Student: An aspartate on a helix of the target forms a salt bridge with our nanobody, and I would like to understand the site around it. The target is a multiubiquitin domain-containing protein from Actinomycetota.

Target sequence: MENEKPGKGNDKPGSPGGGNGPKPVTIFVNTIAHQVAKDDISYEDVVHLAYPEGHGGQNPGYTVLYERANGNKAGSLGPGQSVKAKDGMIFDVTPTNLS

Starting nanobody: QVQLVESGGGLVQAGGSLRLSCAASGRTSIILITGWFRQAPGKEREFVAAINLSDGSTYYADSVKGRFTISRDNAKNTVYLQMNSLKPEDTAVYYCAAKIYITDDLPSEAPYLYWGQGTQVTVSS

In silico complex, binder last:
């Protein structure tokens, strides 16, 4: 009766090499390292990483700039946009004051 | 972005069992850690358990260790909390929550960006 465990996600440690779950990569947001999924990360998620405590009270937009570790060109994110997070990516997040 | 919906709460007698589910929708591939918290009336919300969705490792509060089991089904984007040997002090609203990044401080609420609305668990004696 113990051959099968509820909610099979492998409760035991020791699924090395990353089974079916997400794979983390390291990115830098305003110089702070974060481990995030190797997948698309949105403008909104990056802003949260940069300003987690001010998230709900801030009204200005944010400028989000990024560059890849491999020497690729810099890019930017606007609201509703995403970019695939890759190891070593650097994000710079600053409030945009429109008034 | 990410929505979390808990289910499986209800009324159960002391010594009984209940399984909670946390179904994720939206951009679920960014979730790295799912945790369960609970809040009894008039008390502060407390950490119960968490699972790292990447490697399957699990963490438990001392008060539930050995009685509760957190598990995942990545294909269904669902995390479960199996609660056995329930006690009246387990009575609370149970919330699931998700992190999109990894920290060492699993009990702290601030890193959890996405939260469900909660499901009531009531354990009668």
């Amino acid at each position: 009766m113990e051959n099968e465990k509820p909610g099979k996600g492998n409760d035991k440690p020791g699924s090395p090499g990353g089974g079916n779950g997400p794979k983390p990569v390291t990115i830098f947001v305003n110089t702070i390292a974060h481990q995030v999924a190797k997948d698309d990360i949105s403008y909104e998620d990056v802003v949260h990483l940069a300003y987690p405590e001010g998230h709900g009270g801030q009204n200005p937009g944010y400028t989000v700039l990024y560059e890849r570790a491999n020497g690729n060109k810099a890019g930017s994110l606007g609201p509703g946009q995403s970019v695939k997070a890759k190891d070593g990516m650097i994000f710079d997040v600053t409030p945009t004051n429109l008034s | 972005q990410v929505q979390l919906v808990e289910s499986g709460g209800g009324l159960v007698q002391a010594g009984g069992s209940l399984r909670l589910s946390c179904a994720a929708s939206g951009r679920t591939s960014i979730i790295l850690i799912t945790g369960w918290f609970r809040q009894a009336p008039g008390k502060e919300r407390e950490f119960v358990a968490a699972i790292n969705l990447s490697d399957g490792s699990t963490y438990y509060a001392d008060s539930v260790k050995g009685r509760f089991t957190i598990s995942r089904d990545n294909a269904k984007n669902t995390v479960y909390l199996q609660m056995n040997s329930l006690k009246p002090e387990d009575t609370a609203v149970y919330y699931c929550a998700a992190k999109i990044y990894i920290t060492d401080d699993l009990p702290s609420e601030a890193p959890y960006l996405y939260w469900g609305q909660g499901t009531q668990v009531t354990v009668s004696s």

Tutor: That is target D45, paired with binder R27 in CDR1, numbering sequentially along each chain. Every structure and binding effect here is computed, not measured.

Student: How would you describe the impact of L to F at binder position 32?

Tutor: Negative, the prediction says. This CDR1 leucine rests against target P22, V36 and A37, whereas the phenylalanine variant cannot be placed reliably. The ring may fit that patch poorly.

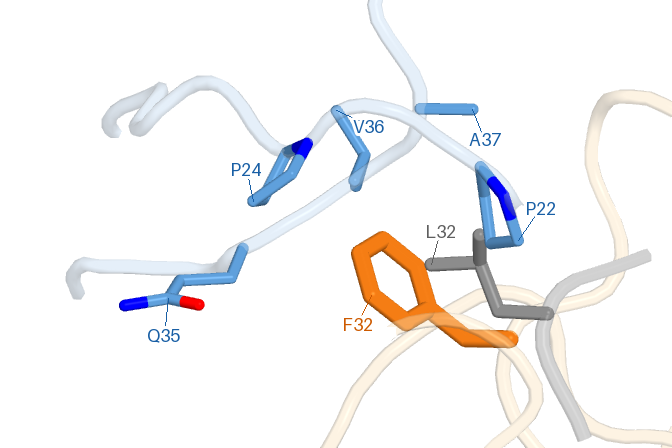
L to F at position 32 near target P22, V36 and A37, with the old side chain gray, the new one orange and target residues blue. Dashes in these pictures mark polar contacts in a single prediction; the discussion ignores those that don't recur across predictions.

Student: Does Y to N at 114, in CDR3, damage the interface?

Tutor: No, predicted binding holds. The tyrosine only grazes target D45, so little seems lost when asparagine makes no lasting contact. We keep the starting design.

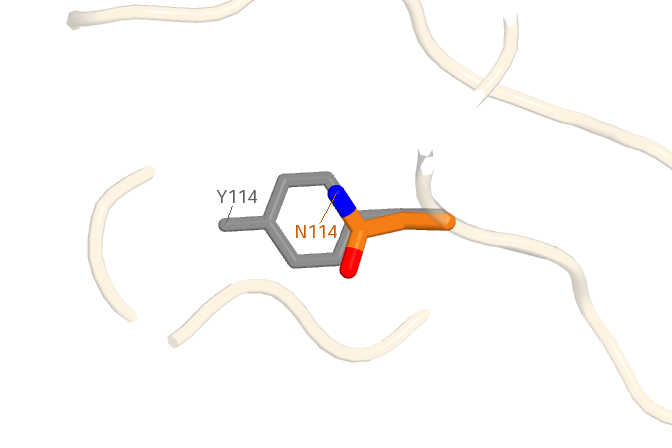
Y to N at position 114, with the old binder overlaid on the new pose and no target residue close enough to draw.

Student: Do Y to G at 101 and D to E at 105, both in CDR3, undermine what we have?

Tutor: No, they build on it, with a large predicted gain, and this variant becomes the current lead. Y101 lies against target L49, while glycine merely brushes Q35, V36 and L49. Neither acid at 105 holds a contact. The pose moves, bringing framework N74 against target G19 and N20. Removing the ring may let the binder settle, though this pair cannot assign credit.

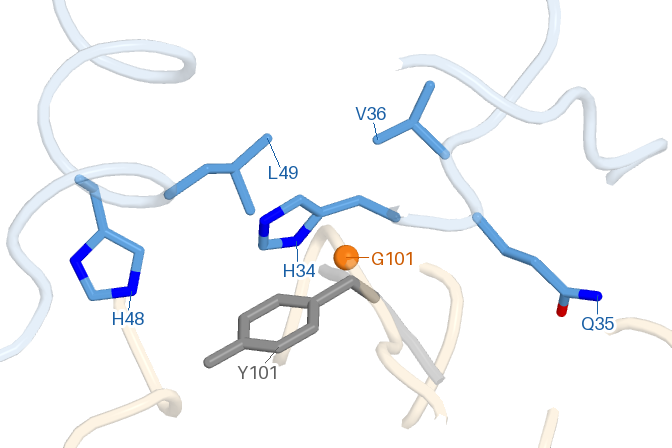
Y to G at position 101, beside target H34, Q35, V36 and L49.

Student: Do S to A at 29 and G to E at 56 make the binder stick better?

Tutor: No, predicted binding is far worse. Alanine lacks the hydroxyl that S29, in CDR1, uses to hydrogen-bond target D39. Position 56, in CDR2, has no stable contact either way. Binder S54 also loses its bond to the target's P22 backbone, and N74 disengages. Either mutation could be responsible.

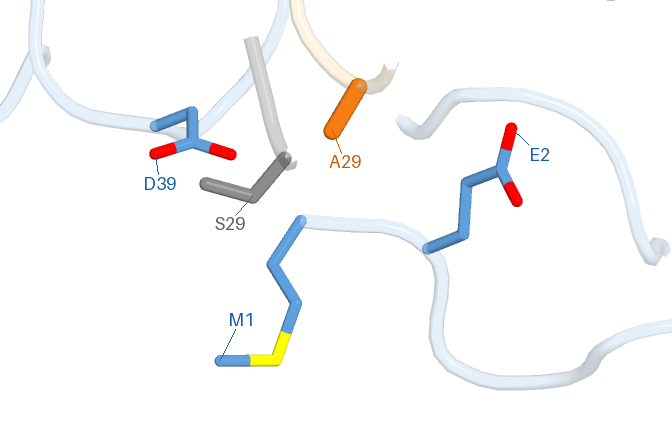
S to A at position 29, with target D39.

Student: Would L to Y at 32 with A to Y at 110 tighten or loosen the grip?

Tutor: Loosen it greatly, in the model. Y32 reaches target P24 and hydrogen-bonds Q35, but gives up leucine's packing on P22 and A37. In CDR3, Y110 meets H34, L49 and P52, where alanine hardly touches the target. The two rings may displace the binder, although their effects are inseparable here.

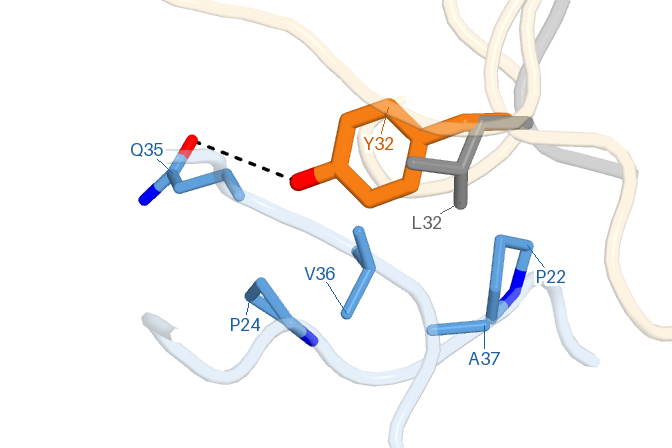
L to Y at position 32, among target P22, P24, Q35, V36 and A37.

Student: Tell me plainly whether S to Y at 57 with I to F at 100 helps or harms.

Tutor: It is predicted to harm, badly. Y57 in CDR2 leans on target K8, which serine only skims. F100 in CDR3 extends isoleucine's contact with D45 to H48 and L49. These added contacts do not explain the decline.

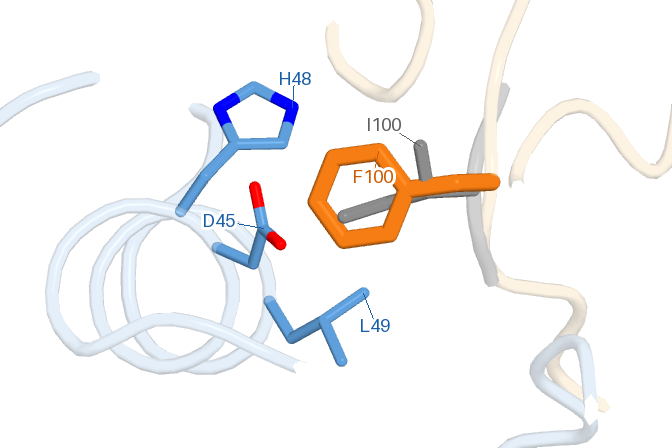
I to F at position 100, against target D45, H48 and L49.

Student: What is the impact of G to R at 56 with Y to H at 59, in CDR2?

Tutor: Negative, by prediction. R56 finds no partner, and H59 loses tyrosine's faint touch on target E4 and K5. The binder shifts and N74 leaves G19 and N20, so the cost may be indirect.

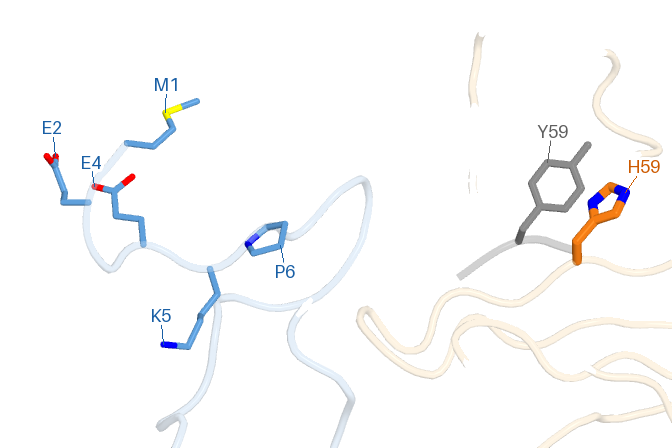
Y to H at position 59, near target E4 and K5.

Student: Do R to V at 27 and T to D at 103 damage the interface?

Tutor: Yes, computed binding suffers heavily. Valine cannot replace arginine's salt bridge to target D45 or its hydrogen bond to the D40 backbone. In CDR3, aspartate loses threonine's packing on H34. Both losses plausibly matter.

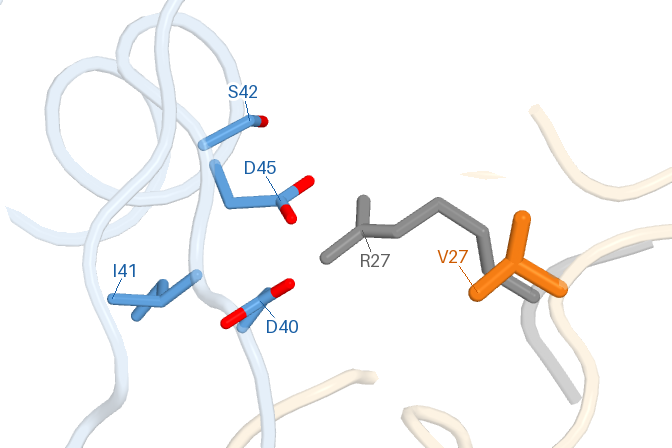
R to V at position 27, with target D40 and D45.

Student: Does S to R at 108 undermine the current lead?

Tutor: No, it keeps pace in the predictions. Neither residue at this CDR3 position engages the target steadily, so the charge has no evident partner. The lead stays.

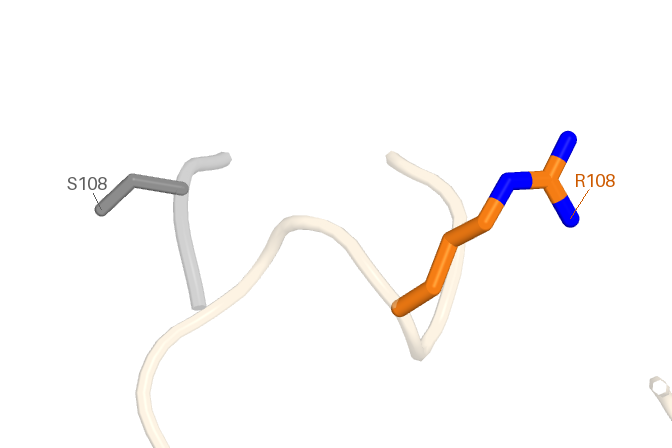
S to R at position 108, with the old binder overlaid on the new pose and no target residue near enough to show.

Student: Does S to N at 29 make it stick better?

Tutor: No, expected binding stays roughly level, and we keep serine. Asparagine's amide also hydrogen-bonds target D39, suggesting that either small donor serves.

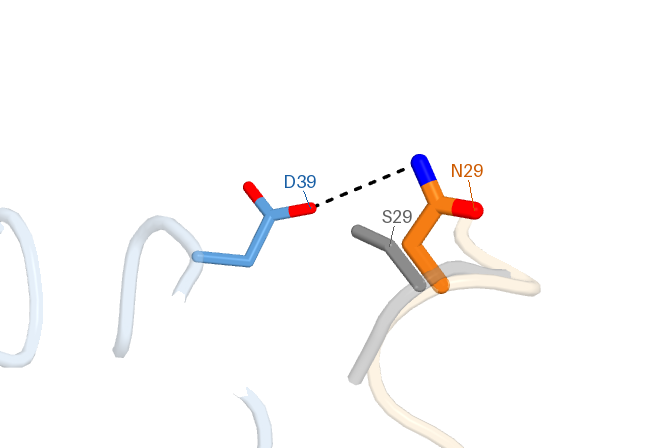
S to N at position 29, beside target D39.

Student: Would T to D at 103 with E to H at 105 tighten or loosen the grip?

Tutor: Loosen it, the model suggests. D103 again loses target H34, and position 105 still has no steady contact. Binder S54 stops packing on P22, and N74 on G19. Both variants carrying D103 decline, which casts suspicion on it without isolating it.

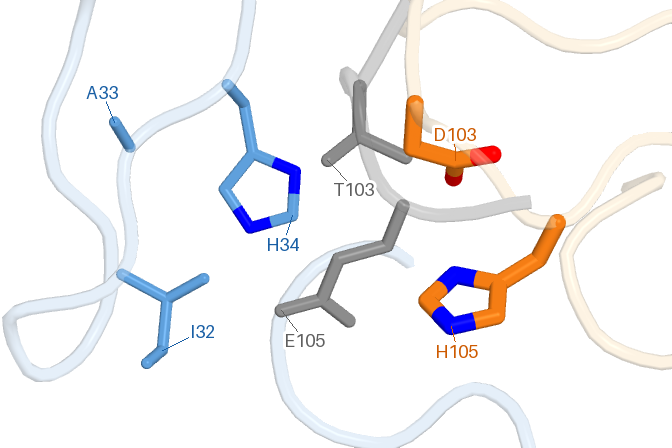
T to D at position 103 and E to H at position 105, with target I32, A33 and H34.

Student: Does returning G to Y at 101 help or harm?

Tutor: It harms predicted binding greatly. The ring presses on target H34 and L49, the pose shifts, and binder R27 trades its D45 salt bridge for one with D39. Since E105 remains, this points to glycine as the source of the earlier gain, perhaps by relieving crowding or letting the loop bend.

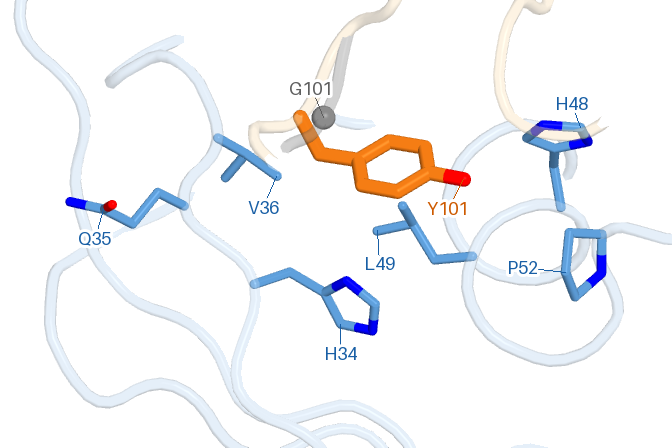
G to Y at position 101, near target H34 and L49.

Student: How would you describe the impact of Y to F at 114?

Tutor: Positive, the prediction says, making this the current lead. In the preceding lead, Y114 hydrogen-bonds target D45, whereas phenylalanine has no steady contact. The binder shifts, and its P111 gains packing on H48. That may outweigh the lost bond, but the explanation is uncertain.

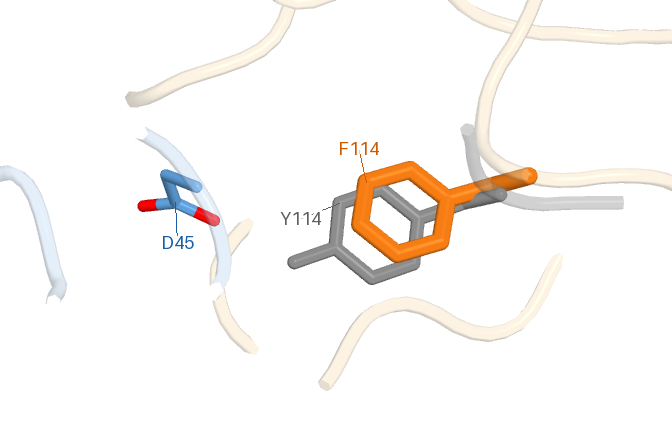
Y to F at position 114, with target D45.

Student: Does P to H at 111, in CDR3, damage the interface?

Tutor: No, modelled binding holds, and proline stays. Histidine loses the packing on target H48 but keeps both the backbone hydrogen bond to it and the contact with P52, which apparently suffice.

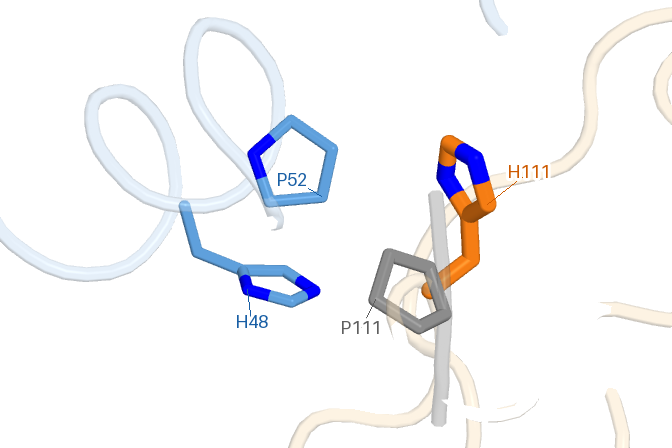
P to H at position 111, beside target H48 and P52.

Student: Does I to L at 102, in CDR3, undermine the current lead?

Tutor: Yes, in the predictions it does. Both residues bond backbone to backbone with target Q35, and leucine adds packing there. However, binder L32 loses Q35, and S54 stops packing on P22 and P24. Isoleucine's branching near the backbone may position the loop better.

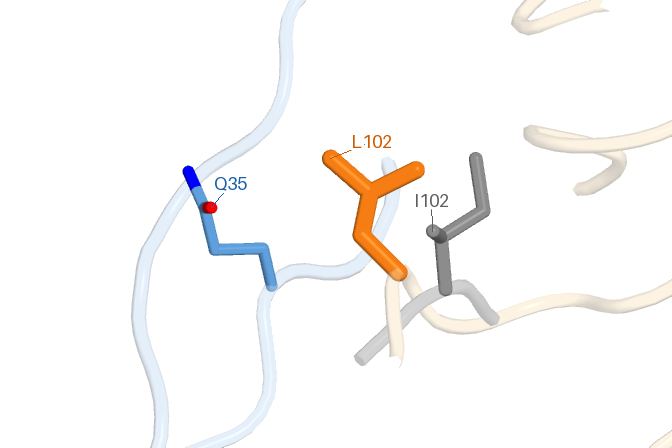
I to L at position 102, next to target Q35.

Student: Do I to L at 100 and L to K at 113 make it stick better?

Tutor: No, predicted binding is much worse. In the current lead, I100 touches target D45, H48 and L49, while L100 misses H48. K113 keeps leucine's H48 contact and adds a D45 salt bridge and a bond to the E44 backbone. Yet binder P111 loses its hold on H48. Weakened contact there may outweigh the polar gains, with neither mutation isolated.

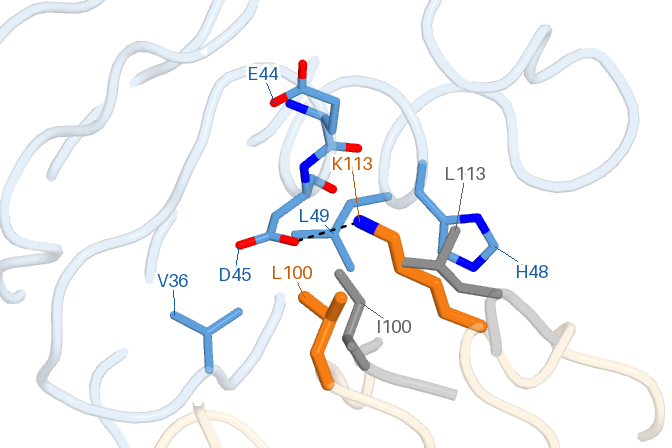
I to L at position 100 and L to K at position 113, with target E44, D45, H48 and L49.

Student: Which design is best overall?

Tutor: The one carrying Y to G at 101, D to E at 105 and Y to F at 114. Its predicted binding is far better than the start's, with moderate confidence in the interface.

Final nanobody: QVQLVESGGGLVQAGGSLRLSCAASGRTSIILITGWFRQAPGKEREFVAAINLSDGSTYYADSVKGRFTISRDNAKNTVYLQMNSLKPEDTAVYYCAAKIGITDELPSEAPYLFWGQGTQVTVSS

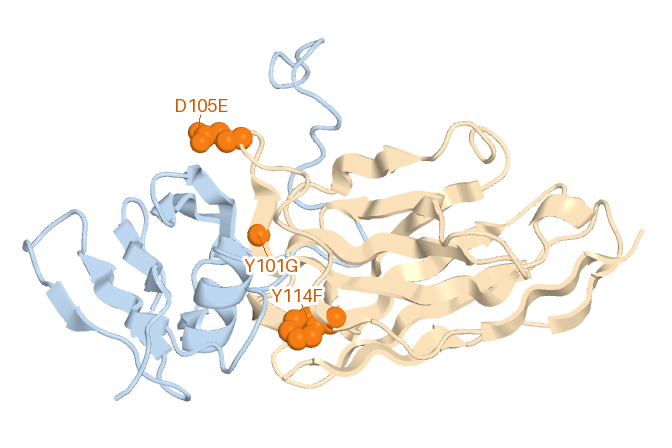
The final complex, with the target pale blue, the binder pale orange and side chains that differ from the start as orange spheres.

Student: So what does this target want from a binder?

Tutor: For its acidic residues, the predictions favor binder R27 pairing with D45 and a small hydrogen-bond donor at 29 for D39. Around target P22, V36 and A37, they favor leucine at 32, with L53 and S54 also against P22. Along the target strand, I102 bonds to Q35 and T103 to the A33 backbone. Binder I100, P111 and L113 supply nonpolar packing around H48.

They also favor glycine at 101 and phenylalanine at 114, though neither makes a firm contact. They disfavor rings at 32, tyrosine at 101, leucine at 102 and, less certainly, aspartate at 103. Extra contacts often accompany weaker predicted binding here, so judge each mutation by what the rest of the interface keeps.